User: The target is DUF1579 domain-containing protein, from Pseudomonadota, and the binder is a 72-residue minibinder.
Target sequence: MLDDSMIDADTPRFDPVPTLPGTPTPGRPGDFGFLDGQWRIRHLKRRGETWDRFDGEARCWSILGGVGHIEELMIPARDFNGLGLRMLDVAQRQWSDHWVNAKSGVVTTPGQTGSFENGAGLFASTYEEQGKTMHAMGIWDRIAPGQCRWRQVYSTDAGKTWAHDWVMHWRRAG
Starting binder sequence: MDESERLLEALDLMRENPFAAFGGRSFEDVIDSLKRLYRRYRSQDDPESQEKARQTRRVIDQLLILNAIRQQ

In silico complex, binder last:
Amino acid sequence: MLDDSMIDADTPRFDPVPTLPGTPTPGRPGDFGFLDGQWRIRHLKRRGETWDRFDGEARCWSILGGVGHIEELMIPARDFNGLGLRMLDVAQRQWSDHWVNAKSGVVTTPGQTGSFENGAGLFASTYEEQGKTMHAMGIWDRIAPGQCRWRQVYSTDAGKTWAHDWVMHWRRAG
Amino acid sequence: MDESERLLEALDLMRENPFAAFGGRSFEDVIDSLKRLYRRYRSQDDPESQEKARQTRRVIDQLLILNAIRQQ
């Protein structure tokens, strides 16, 4: 199945980024359960004016009865391992999504917060750098039993426009 | 591994906020550190150093485009 018509193009093009909801849907244990298992991933990563393309793998599993979730990302060609850690704040019903690079071991905090709604997961954070507010989002979409997509995007206009930085096309292994 | 090399490794393929790895350093200081590292790797003839030079340049280019986005 072609997920984006531009996967194999020299300059990829992607679907528009969804609008962040004003009131997020409360999170539930097991929201990340679609990721459980083994995956092959095709990566597209922005590098200045060009796009870098490479393959990787992931394995994912639920923990704490679905209140937590673990993704281990492996990119052997780049000597890269990373960990995605998702925790549901049960009282607030809000997911936080954290990242760990094996070469540092440092857990990103406070993480990106978000939820799943209408078949997509939007996980957002903000940063202030040099007096400018930058918005970042990790997006899970095109979610199906054998495939899904993750995108990393940035905005400097409070989400009116977004620039894609990293796209992962996941296909279930085996 | 020196400080610049650790910075390179932390910044490549960074998920979420790449500026989190700056440790309080300014964008210009980080870019300057990476440019010096790039020149060091490029000056060494072995294939591993040349691959590291390419990696360093890719990270610099990534950060420059992210900075251009935030300056808009």
The structures and binding outcomes we discuss are all computed; none has been measured. Trial 1 is D12E in the binder. How would you characterise its impact on the bound state?

Model: The binder's Asp12 sits in the loop after helix 1 and forms a salt bridge with the target's Arg47. With D12E, the bound state is predicted to be destabilised, so Asp12 stays. The model finds no dependable placement for the variant, so new contacts can't be read. Glutamate keeps the negative charge and is only longer, which suggests that this spot is sensitive to side-chain size.

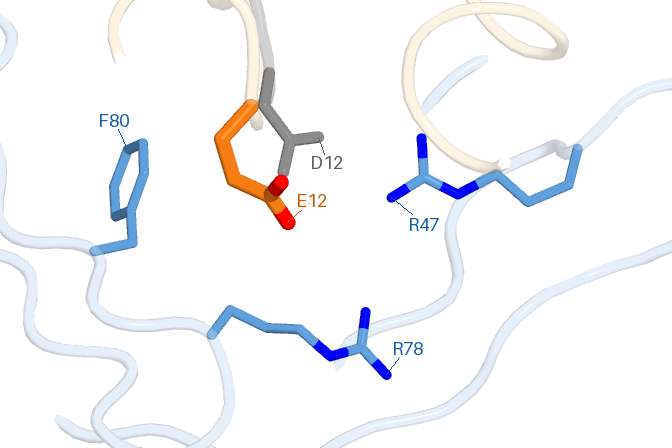
D12E in the binder, with the old side chain in gray, the new one in orange and the target's Arg47, Arg78 and Phe80 in blue. These views use one predicted model apiece and draw its polar contacts as dashes; the text counts only contacts that most of the models share.

User: Trial 2 is R58K, on the same starting design. True or false: it would cost the binder some of its binding to the target.

Model: The binder's Arg58, on helix 4, lies along the target's Arg47, with the like charges of Arg47 and Arg78 close by. True, by prediction: some binding is lost, and Arg58 stays. Again the variant has no trustworthy pose to inspect. Lysine is also positive, so charge alone doesn't account for the loss; arginine's larger head group may matter here.

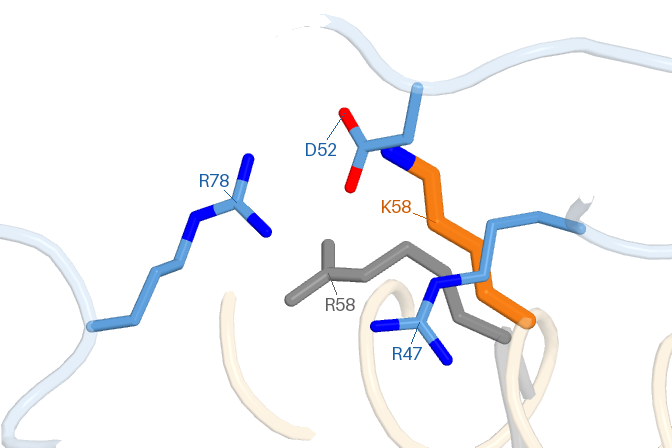
R58K in the binder, near the target's Arg47, Asp52 and Arg78.

User: Trial 3 is R15Q. Does that variant lose or gain affinity relative to the running best, which is still the start?

Model: Arg15 is in the same binder loop as Asp12. It packs against the target's Trp99, Trp150 and Trp166 and forms a salt bridge with the target's Glu71, though the target's Arg86 is a like charge nearby. The variant is predicted to lose affinity, and Arg15 is kept. No reliable pose shows what Gln15 would touch. Glutamine is polar but uncharged, so losing the positive charge is a plausible cause.

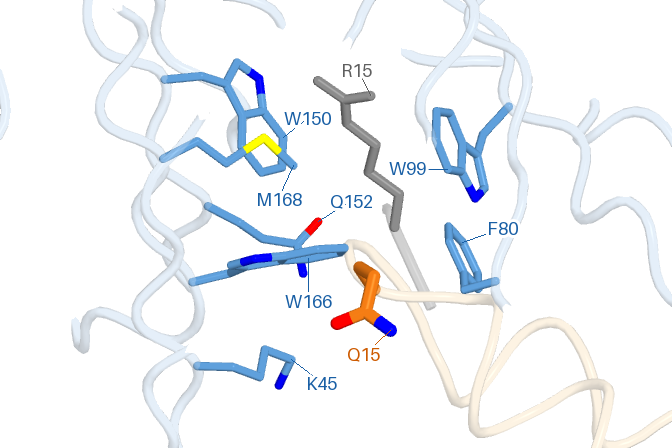
R15Q in the binder, laid onto the earlier design's pose, near target residues including Trp99, Trp150 and Trp166.

User: Trial 4 is A10E. Were the binder to carry it, how would it fare against the target relative to the running best?

Model: Ala10, on the binder's helix 1, only grazes the target's Asn101. With A10E the binder is predicted to fare better, so Glu10 is carried forward. The new side chain hydrogen-bonds to the target's Ser104. There is a price elsewhere: the binder's Glu9 loses its salt bridge with the target's Lys103, Phe19 its packing on Glu129, and Arg70 its hydrogen bond to Gln130. A likely reason for the net gain is that a polar side chain now meets a polar target residue where alanine offered little.

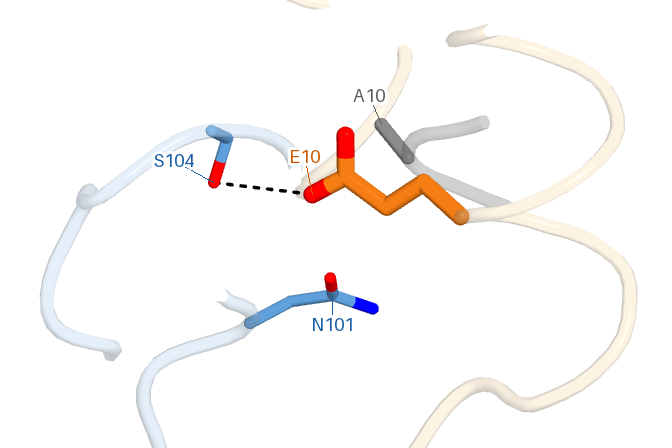
A10E in the binder, near the target's Asn101 and Ser104.

User: Trial 5 combines E16P, R57A and I65W. Does the set hurt the binder's binding?

Model: The binder's Glu16, in the loop, lies close to the target's like-charged Asp97. It packs on the target's His98, Trp99 and Gln112, and its side chain hydrogen-bonds to Thr108 and to the backbone of Trp99, while its own backbone bonds to Gln152. Arg57 and Ile65, both on helix 4, have no steady target contact.

No, the set is predicted to help, and by a large margin; all three mutations are carried forward. Pro16 packs on the target's Thr108, Gln112 and Tyr127, and its backbone bonds to Tyr154. Trp65 now covers the target's Arg46, Gly48 and Ala163, while Ala57 still touches nothing. The binder's Glu9 regains its salt bridge with Lys103, but Arg15 loses its own with Glu71. The tryptophan's broad aromatic surface may contribute, but the trial can't divide the credit.

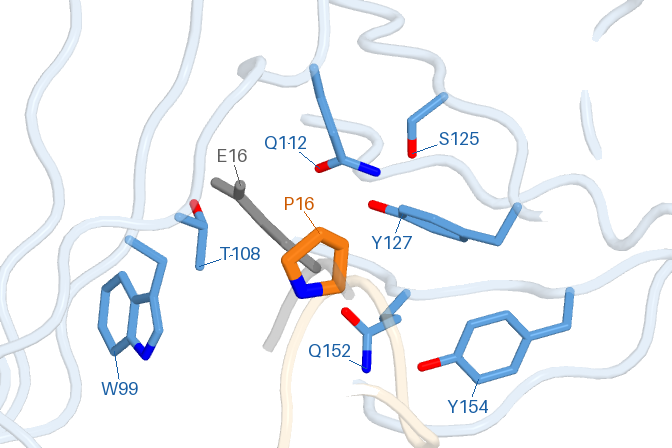
E16P in the binder, near target residues including Thr108, Gln112, Tyr127 and Tyr154.

User: Trial 6 combines E10S, L13I, P16E and D61G. How would you characterise their impact on the bound state?

Model: In the running best, the binder's Glu10 packs on the target's Ser104, and Leu13, in the loop, packs on Lys45, Phe54, Phe80 and Trp166. Pro16 has the contacts just described, and Asp61, on helix 4, grazes Arg47 and Gly48.

The bound state is predicted to be strongly destabilised, and none of the four is kept. Ser10 loses steady contact. Ile13 still reaches the target's Phe80 and Trp166 and adds Arg78, but gives up Lys45 and Phe54. Glu16 recovers its hydrogen bond to Thr108, yet sits near Asp97 again. Gly61 grazes the same residues as before. Serine's shorter reach may be part of the problem, but the four effects can't be separated.

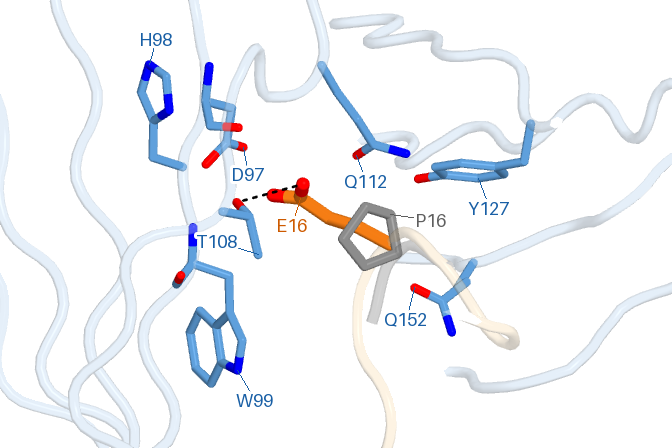
P16E in the binder, near target residues including Asp97, Trp99, Thr108 and Gln112.

User: Trial 7 is R15G alone. True or false: it would cost the binder some of its binding to the target.

Model: Arg15 still packs on the target's three tryptophans, 99, 150 and 166, with Arg86 nearby. True, the prediction is that binding is lost, so the arginine stays. Gly15 merely grazes the target's Trp99, Gln152 and Tyr154. The binder's Asp12 also loses its salt bridge and backbone hydrogen bond with Arg47, although Glu9, Leu13 and Pro16 each pick up a contact. Glycine has no side chain to cover the tryptophans, which probably explains much of the loss.

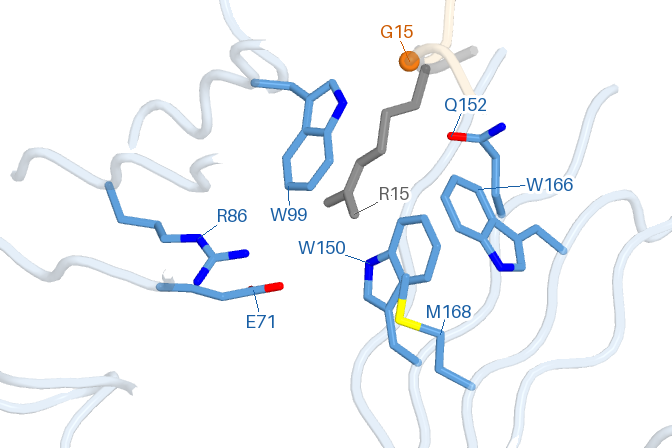
R15G in the binder, near target residues including Arg86, Trp99, Trp150 and Trp166.

User: Trial 8 is R15M. Does this variant lose or gain affinity relative to the running best?

Model: The arginine being replaced has the same contacts as in the previous trial. The variant is expected to lose affinity, and Arg15 remains. Yet Met15 packs on the same three target tryptophans. What changes nearby is that the binder's Pro18 lets go of the target's Met134 and Tyr154, and Phe19 lets go of Met134. Covering the tryptophans is therefore not sufficient; methionine's missing positive charge may be what counts.

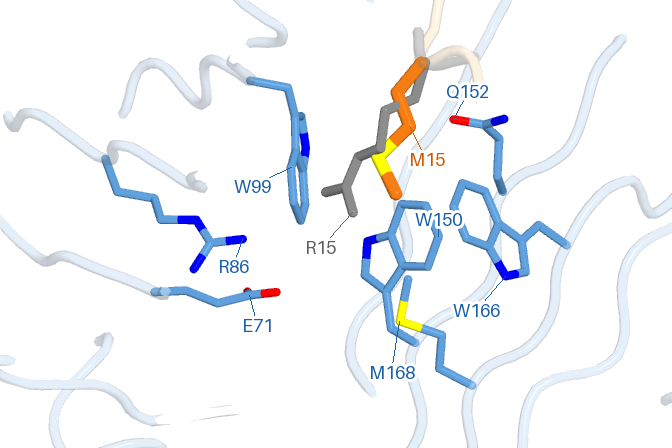
R15M in the binder, near target residues including Glu71, Arg86, Trp99 and Trp150.

User: Trial 9 combines L13F, A21M, Q62N and R70L. Were the binder to carry them, how would it fare relative to the running best?

Model: The binder's Leu13 packs on the target's Lys45, Phe54, Phe80 and Trp166. Ala21, on helix 2, touches nothing steadily. On helix 4, Gln62 packs on Arg46 and Arg47 and hydrogen-bonds to Asp165 and the backbone of Gly48, while Arg70 hydrogen-bonds to Gln130 and packs on Lys132.

It is predicted to fare better, and all four mutations are carried forward. Phe13 packs on the target's Phe54, Ile75, Arg78, Phe80 and Trp166, and its backbone bonds to Trp99. Asn62 hydrogen-bonds to Lys45, Asp165 and the backbone of Arg46. Leu70 packs on Glu129, Gln130, Lys132 and Met134, while Met21 remains without contact. Phenylalanine's larger aromatic surface plausibly suits the target's aromatic patch, but the gain belongs to the set.

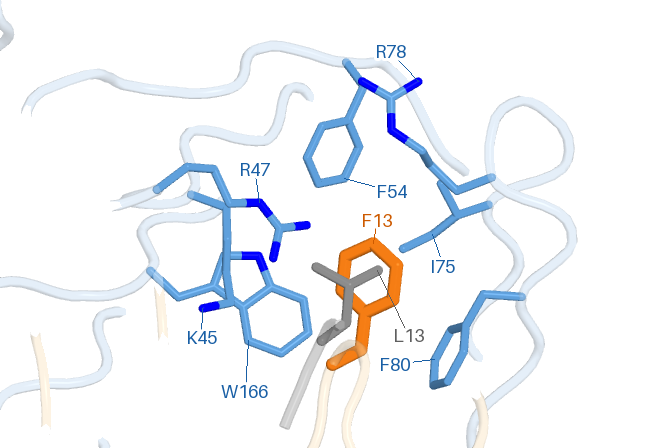
L13F in the binder, near target residues including Phe54, Ile75, Phe80 and Trp166.

User: Trial 10 combines R15G, Y41F, D45G and L70R. Does this set hurt the binder's binding?

Model: The binder's Arg15 now forms a salt bridge with the target's Asp97 and packs on Trp99 and Trp150. Leu70 has the four packing contacts just listed. Tyr41, on helix 3, and Asp45, in a loop, have no steady contact with the target.

Yes, it is predicted to hurt binding badly, and the set is dropped. Gly15 keeps only a backbone hydrogen bond to the target's Tyr154. Arg70, by contrast, gains a salt bridge with Glu129 and hydrogen bonds to Gln130 and, through its backbone, Lys132. Phe41 and Gly45 still touch nothing. Losing Arg15's charge and bulk is a likely contributor, though the trial doesn't isolate it.

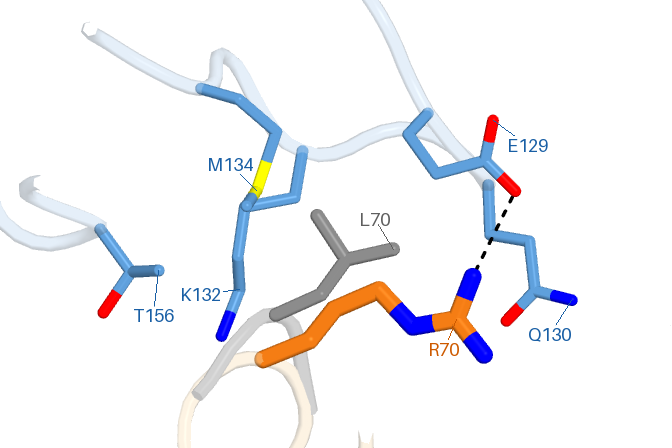
L70R in the binder, near the target's Glu129, Gln130, Lys132, Met134 and Thr156.

User: Trial 11 is I69Y. How would you characterise its impact on the bound state?

Model: Ile69, on the binder's helix 4, packs on the target's Met134. The bound state is predicted to be essentially unaltered, and the running best keeps Ile69. Tyr69 touches far more of the target: Met134, Tyr154, Ser155, Thr156 and Ala163, with a side-chain hydrogen bond to the backbone of Tyr154. Meanwhile, the binder's Asn62 loses its hydrogen bonds to Asp165 and the backbone of Arg46, and Trp65 loses its packing on Tyr154. The new contacts may simply be offset by those losses.

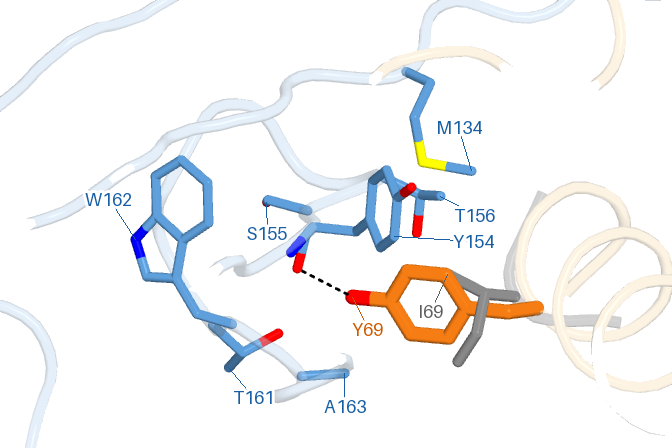
I69Y in the binder, near target residues including Met134, Tyr154, Thr156 and Ala163.

User: Trial 12 combines F13L, R15Q and Q71M. True or false: the set would cost the binder some of its binding.

Model: The binder's Phe13 covers the target's Phe54, Ile75, Arg78, Phe80 and Trp166, Arg15 pairs with Asp97 beside Trp99 and Trp150, and Gln71, on helix 4, hydrogen-bonds to Gln130. True: a large loss of binding is predicted, and all three original residues stay. The model offers no dependable pose, so the new contacts are unknown. Gln15 again lacks the positive charge, which may contribute, but the shares of the three can't be told apart.

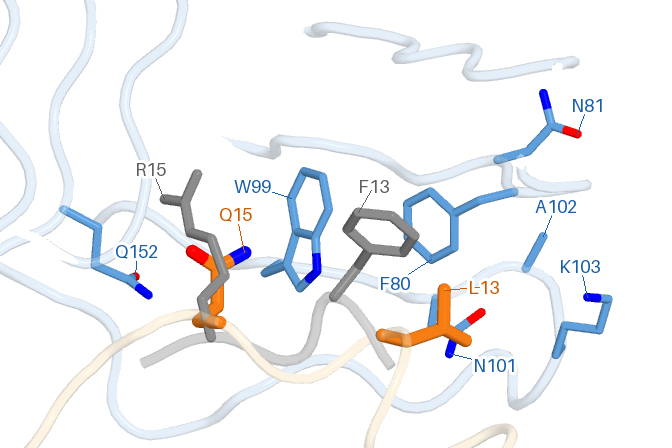
F13L and R15Q in the binder, laid onto the earlier design's pose, near target residues including Phe80, Trp99 and Gln152.

User: Trial 13 is R15A by itself. Does the variant lose or gain affinity relative to the running best?

Model: What is at stake is the binder's salt bridge with the target's Asp97 and its packing on Trp99 and Trp150. The variant is predicted to lose a great deal of affinity, so Arg15 stays. Ala15 packs only on Trp99. Elsewhere, the binder's Arg58 loses its packing on Arg78, and Asn62 its hydrogen bonds to Lys45 and the backbone of Arg46. Alanine is small and uncharged, so it can replace neither the salt bridge nor the wider packing.

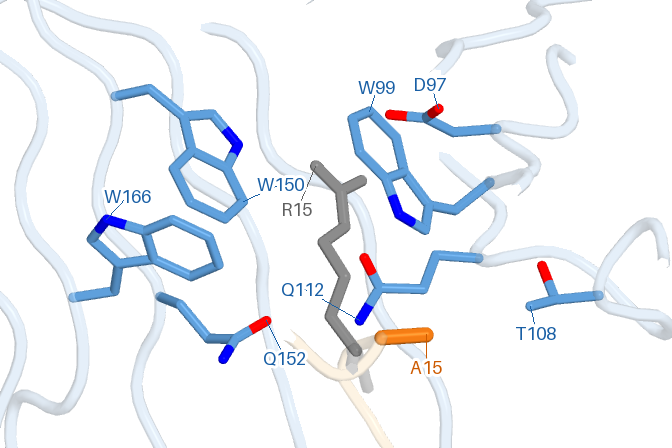
R15A in the binder, near target residues including Asp97, Trp99 and Trp150.

User: Trial 14 combines R15V, P16E, W65Y and Q72K. Were the binder to carry them, how would it fare against the target?

Model: Arg15's contacts are as in the last trial. The binder's Pro16 packs on the target's Gln112 and bonds through its backbone to Tyr154. Trp65 packs on Arg46, Gly48, Tyr154, Ala163 and Asp165, and Gln72, at the chain's end, grazes Thr156.

It is predicted to fare far worse than the running best, which stands unchanged. The whole modelled pose shifts, and none of the four new residues keeps a steady target contact. The new valine and tyrosine offer less charge and less aromatic surface, respectively, than the residues they replace, but the trial can't show which mutation moves the binder.

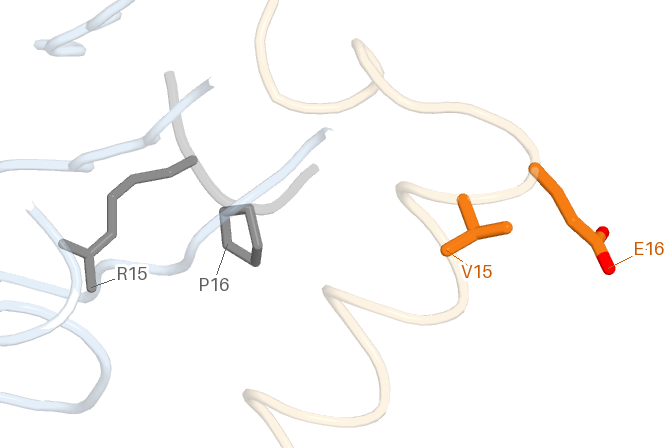
R15V and P16E, with the old binder laid onto the new pose and no target residue close enough to be drawn.

User: Trial 15 combines E10Q, F13D and M14Y. Does the set hurt the binder's binding?

Model: The binder's Glu10 packs on the target's Ser104, Phe13 covers the aromatic patch around Phe54, Phe80 and Trp166, and Met14, next to it in the loop, packs on Thr108. Yes, the set is predicted to hurt binding severely, and it is not carried forward. There is no reliable pose from which to read new contacts. Putting a charged aspartate against a largely nonpolar patch is a likely liability, though the other two mutations may share the blame.

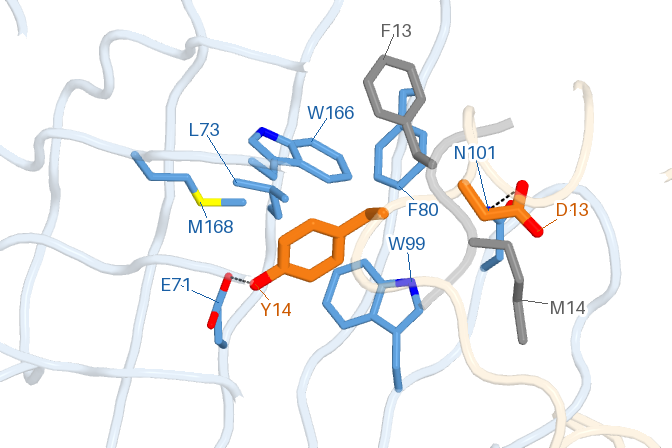
F13D and M14Y in the binder, near target residues including Phe80, Trp99, Asn101 and Trp166.

User: Trial 16 is P16K alone. How would you characterise its impact on the bound state?

Model: Pro16 packs on the target's Gln112, and its backbone hydrogen-bonds to Tyr154. The bound state is predicted to be strongly destabilised, so the proline stays. The variant's placement is too uncertain to give contacts. Lysine's charge is opposite to that of the nearby Asp97, so charge alone would not foretell this result. Proline's compact, nonpolar character may be what the position needs.

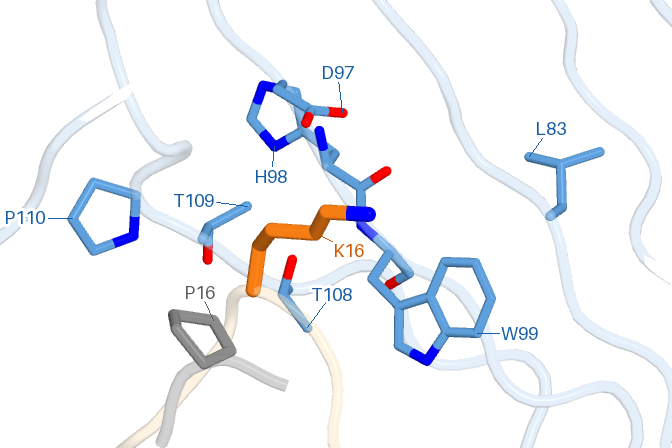
P16K in the binder, laid onto the earlier design's pose, near target residues including Asp97, Trp99 and Thr108.

User: Trial 17 combines E9H, N17S, D61Q and L70K. True or false: the set would cost the binder some of its binding.

Model: The binder's Glu9, on helix 1, has a salt bridge with the target's Lys103, packs on it, and bonds through its backbone to Asn101. Asn17, in the loop, packs on Tyr127, Asp61 packs on Arg47, and Leu70 packs on Glu129, Gln130, Lys132 and Met134.

True: a large loss is predicted, and the set is rejected. His9 keeps its other contacts but not the salt bridge. Ser17 adds a hydrogen bond to Tyr127, and Gln61 still packs on Arg47. Lys70 gains a salt bridge with Glu129 and hydrogen bonds to Gln130 and, through its backbone, Lys132, but gives up packing on Gln130. Losing Glu9's negative charge beside Lys103 may contribute; the contacts don't settle the matter.

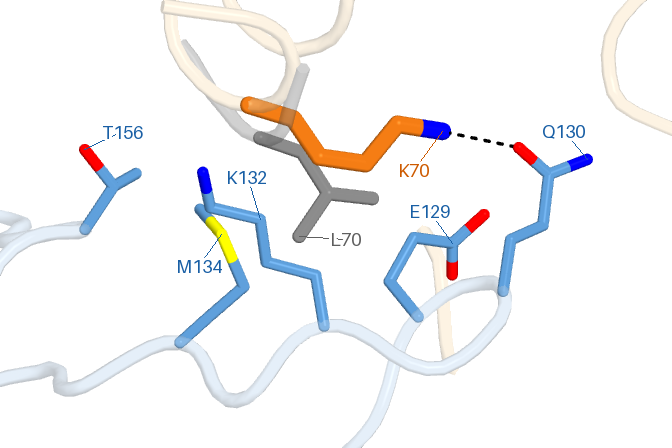
L70K in the binder, near the target's Glu129, Gln130, Lys132, Met134 and Thr156.

User: Which design is the overall best, and what does this target want from a binder?

Model: The best is the design from trial 9, which carries A10E, L13F, E16P, A21M, R57A, Q62N, I65W and R70L. It is predicted to bind far better than the start.
Final binder sequence: MDESERLLEELDFMRPNPFAMFGGRSFEDVIDSLKRLYRRYRSQDDPESQEKARQTARVIDNLLWLNAILQQ

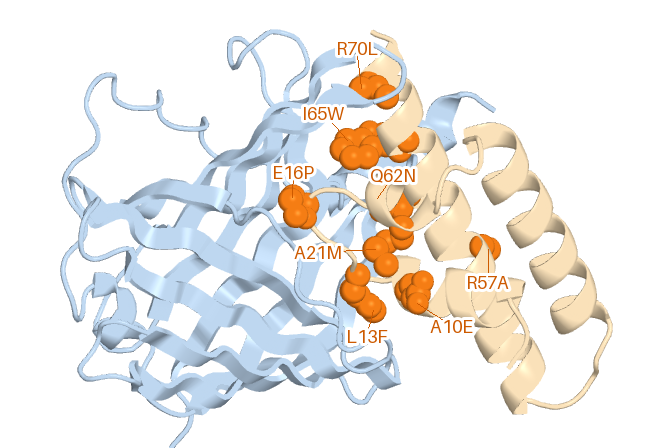
The whole final complex, with the target in pale blue, the binder in pale orange and the side chains that differ from the start as orange spheres.

The predictions favor building around the loop after helix 1. Position 15 has the clearest case: it wants arginine, long and positive, among the target's tryptophans and near Asp97. Glutamine, glycine, methionine and alanine each do worse there on their own. Position 12 favors aspartate facing Arg47, and even glutamate is worse. Position 16 favors proline: lysine alone is far worse, and glutamate appears only in losing sets once proline is in place.

Position 13 seems to want a large aromatic side chain against Phe54, Phe80 and Trp166, and aspartate looks like a poor choice, but every change there came with others. On helix 1, glutamate at position 10 helps by itself, near Ser104. Glutamate at position 9 plausibly matters for Lys103, though histidine was tried only in a set.

On helix 4, position 58 favors arginine over lysine. Tryptophan at 65 and leucine at 70 belong to winning sets, so broad nonpolar cover is a reasonable but unproven preference. Arginine or lysine at 70 gains polar contacts with Glu129 and Gln130, yet both appear in sets that fail badly. Position 69 tolerates isoleucine or tyrosine about equally.

What to avoid, then, is trimming or neutralising Arg15, replacing Pro16 with a charged residue, and judging a mutation by its number of new contacts: Tyr69 gains many, and the prediction barely moves.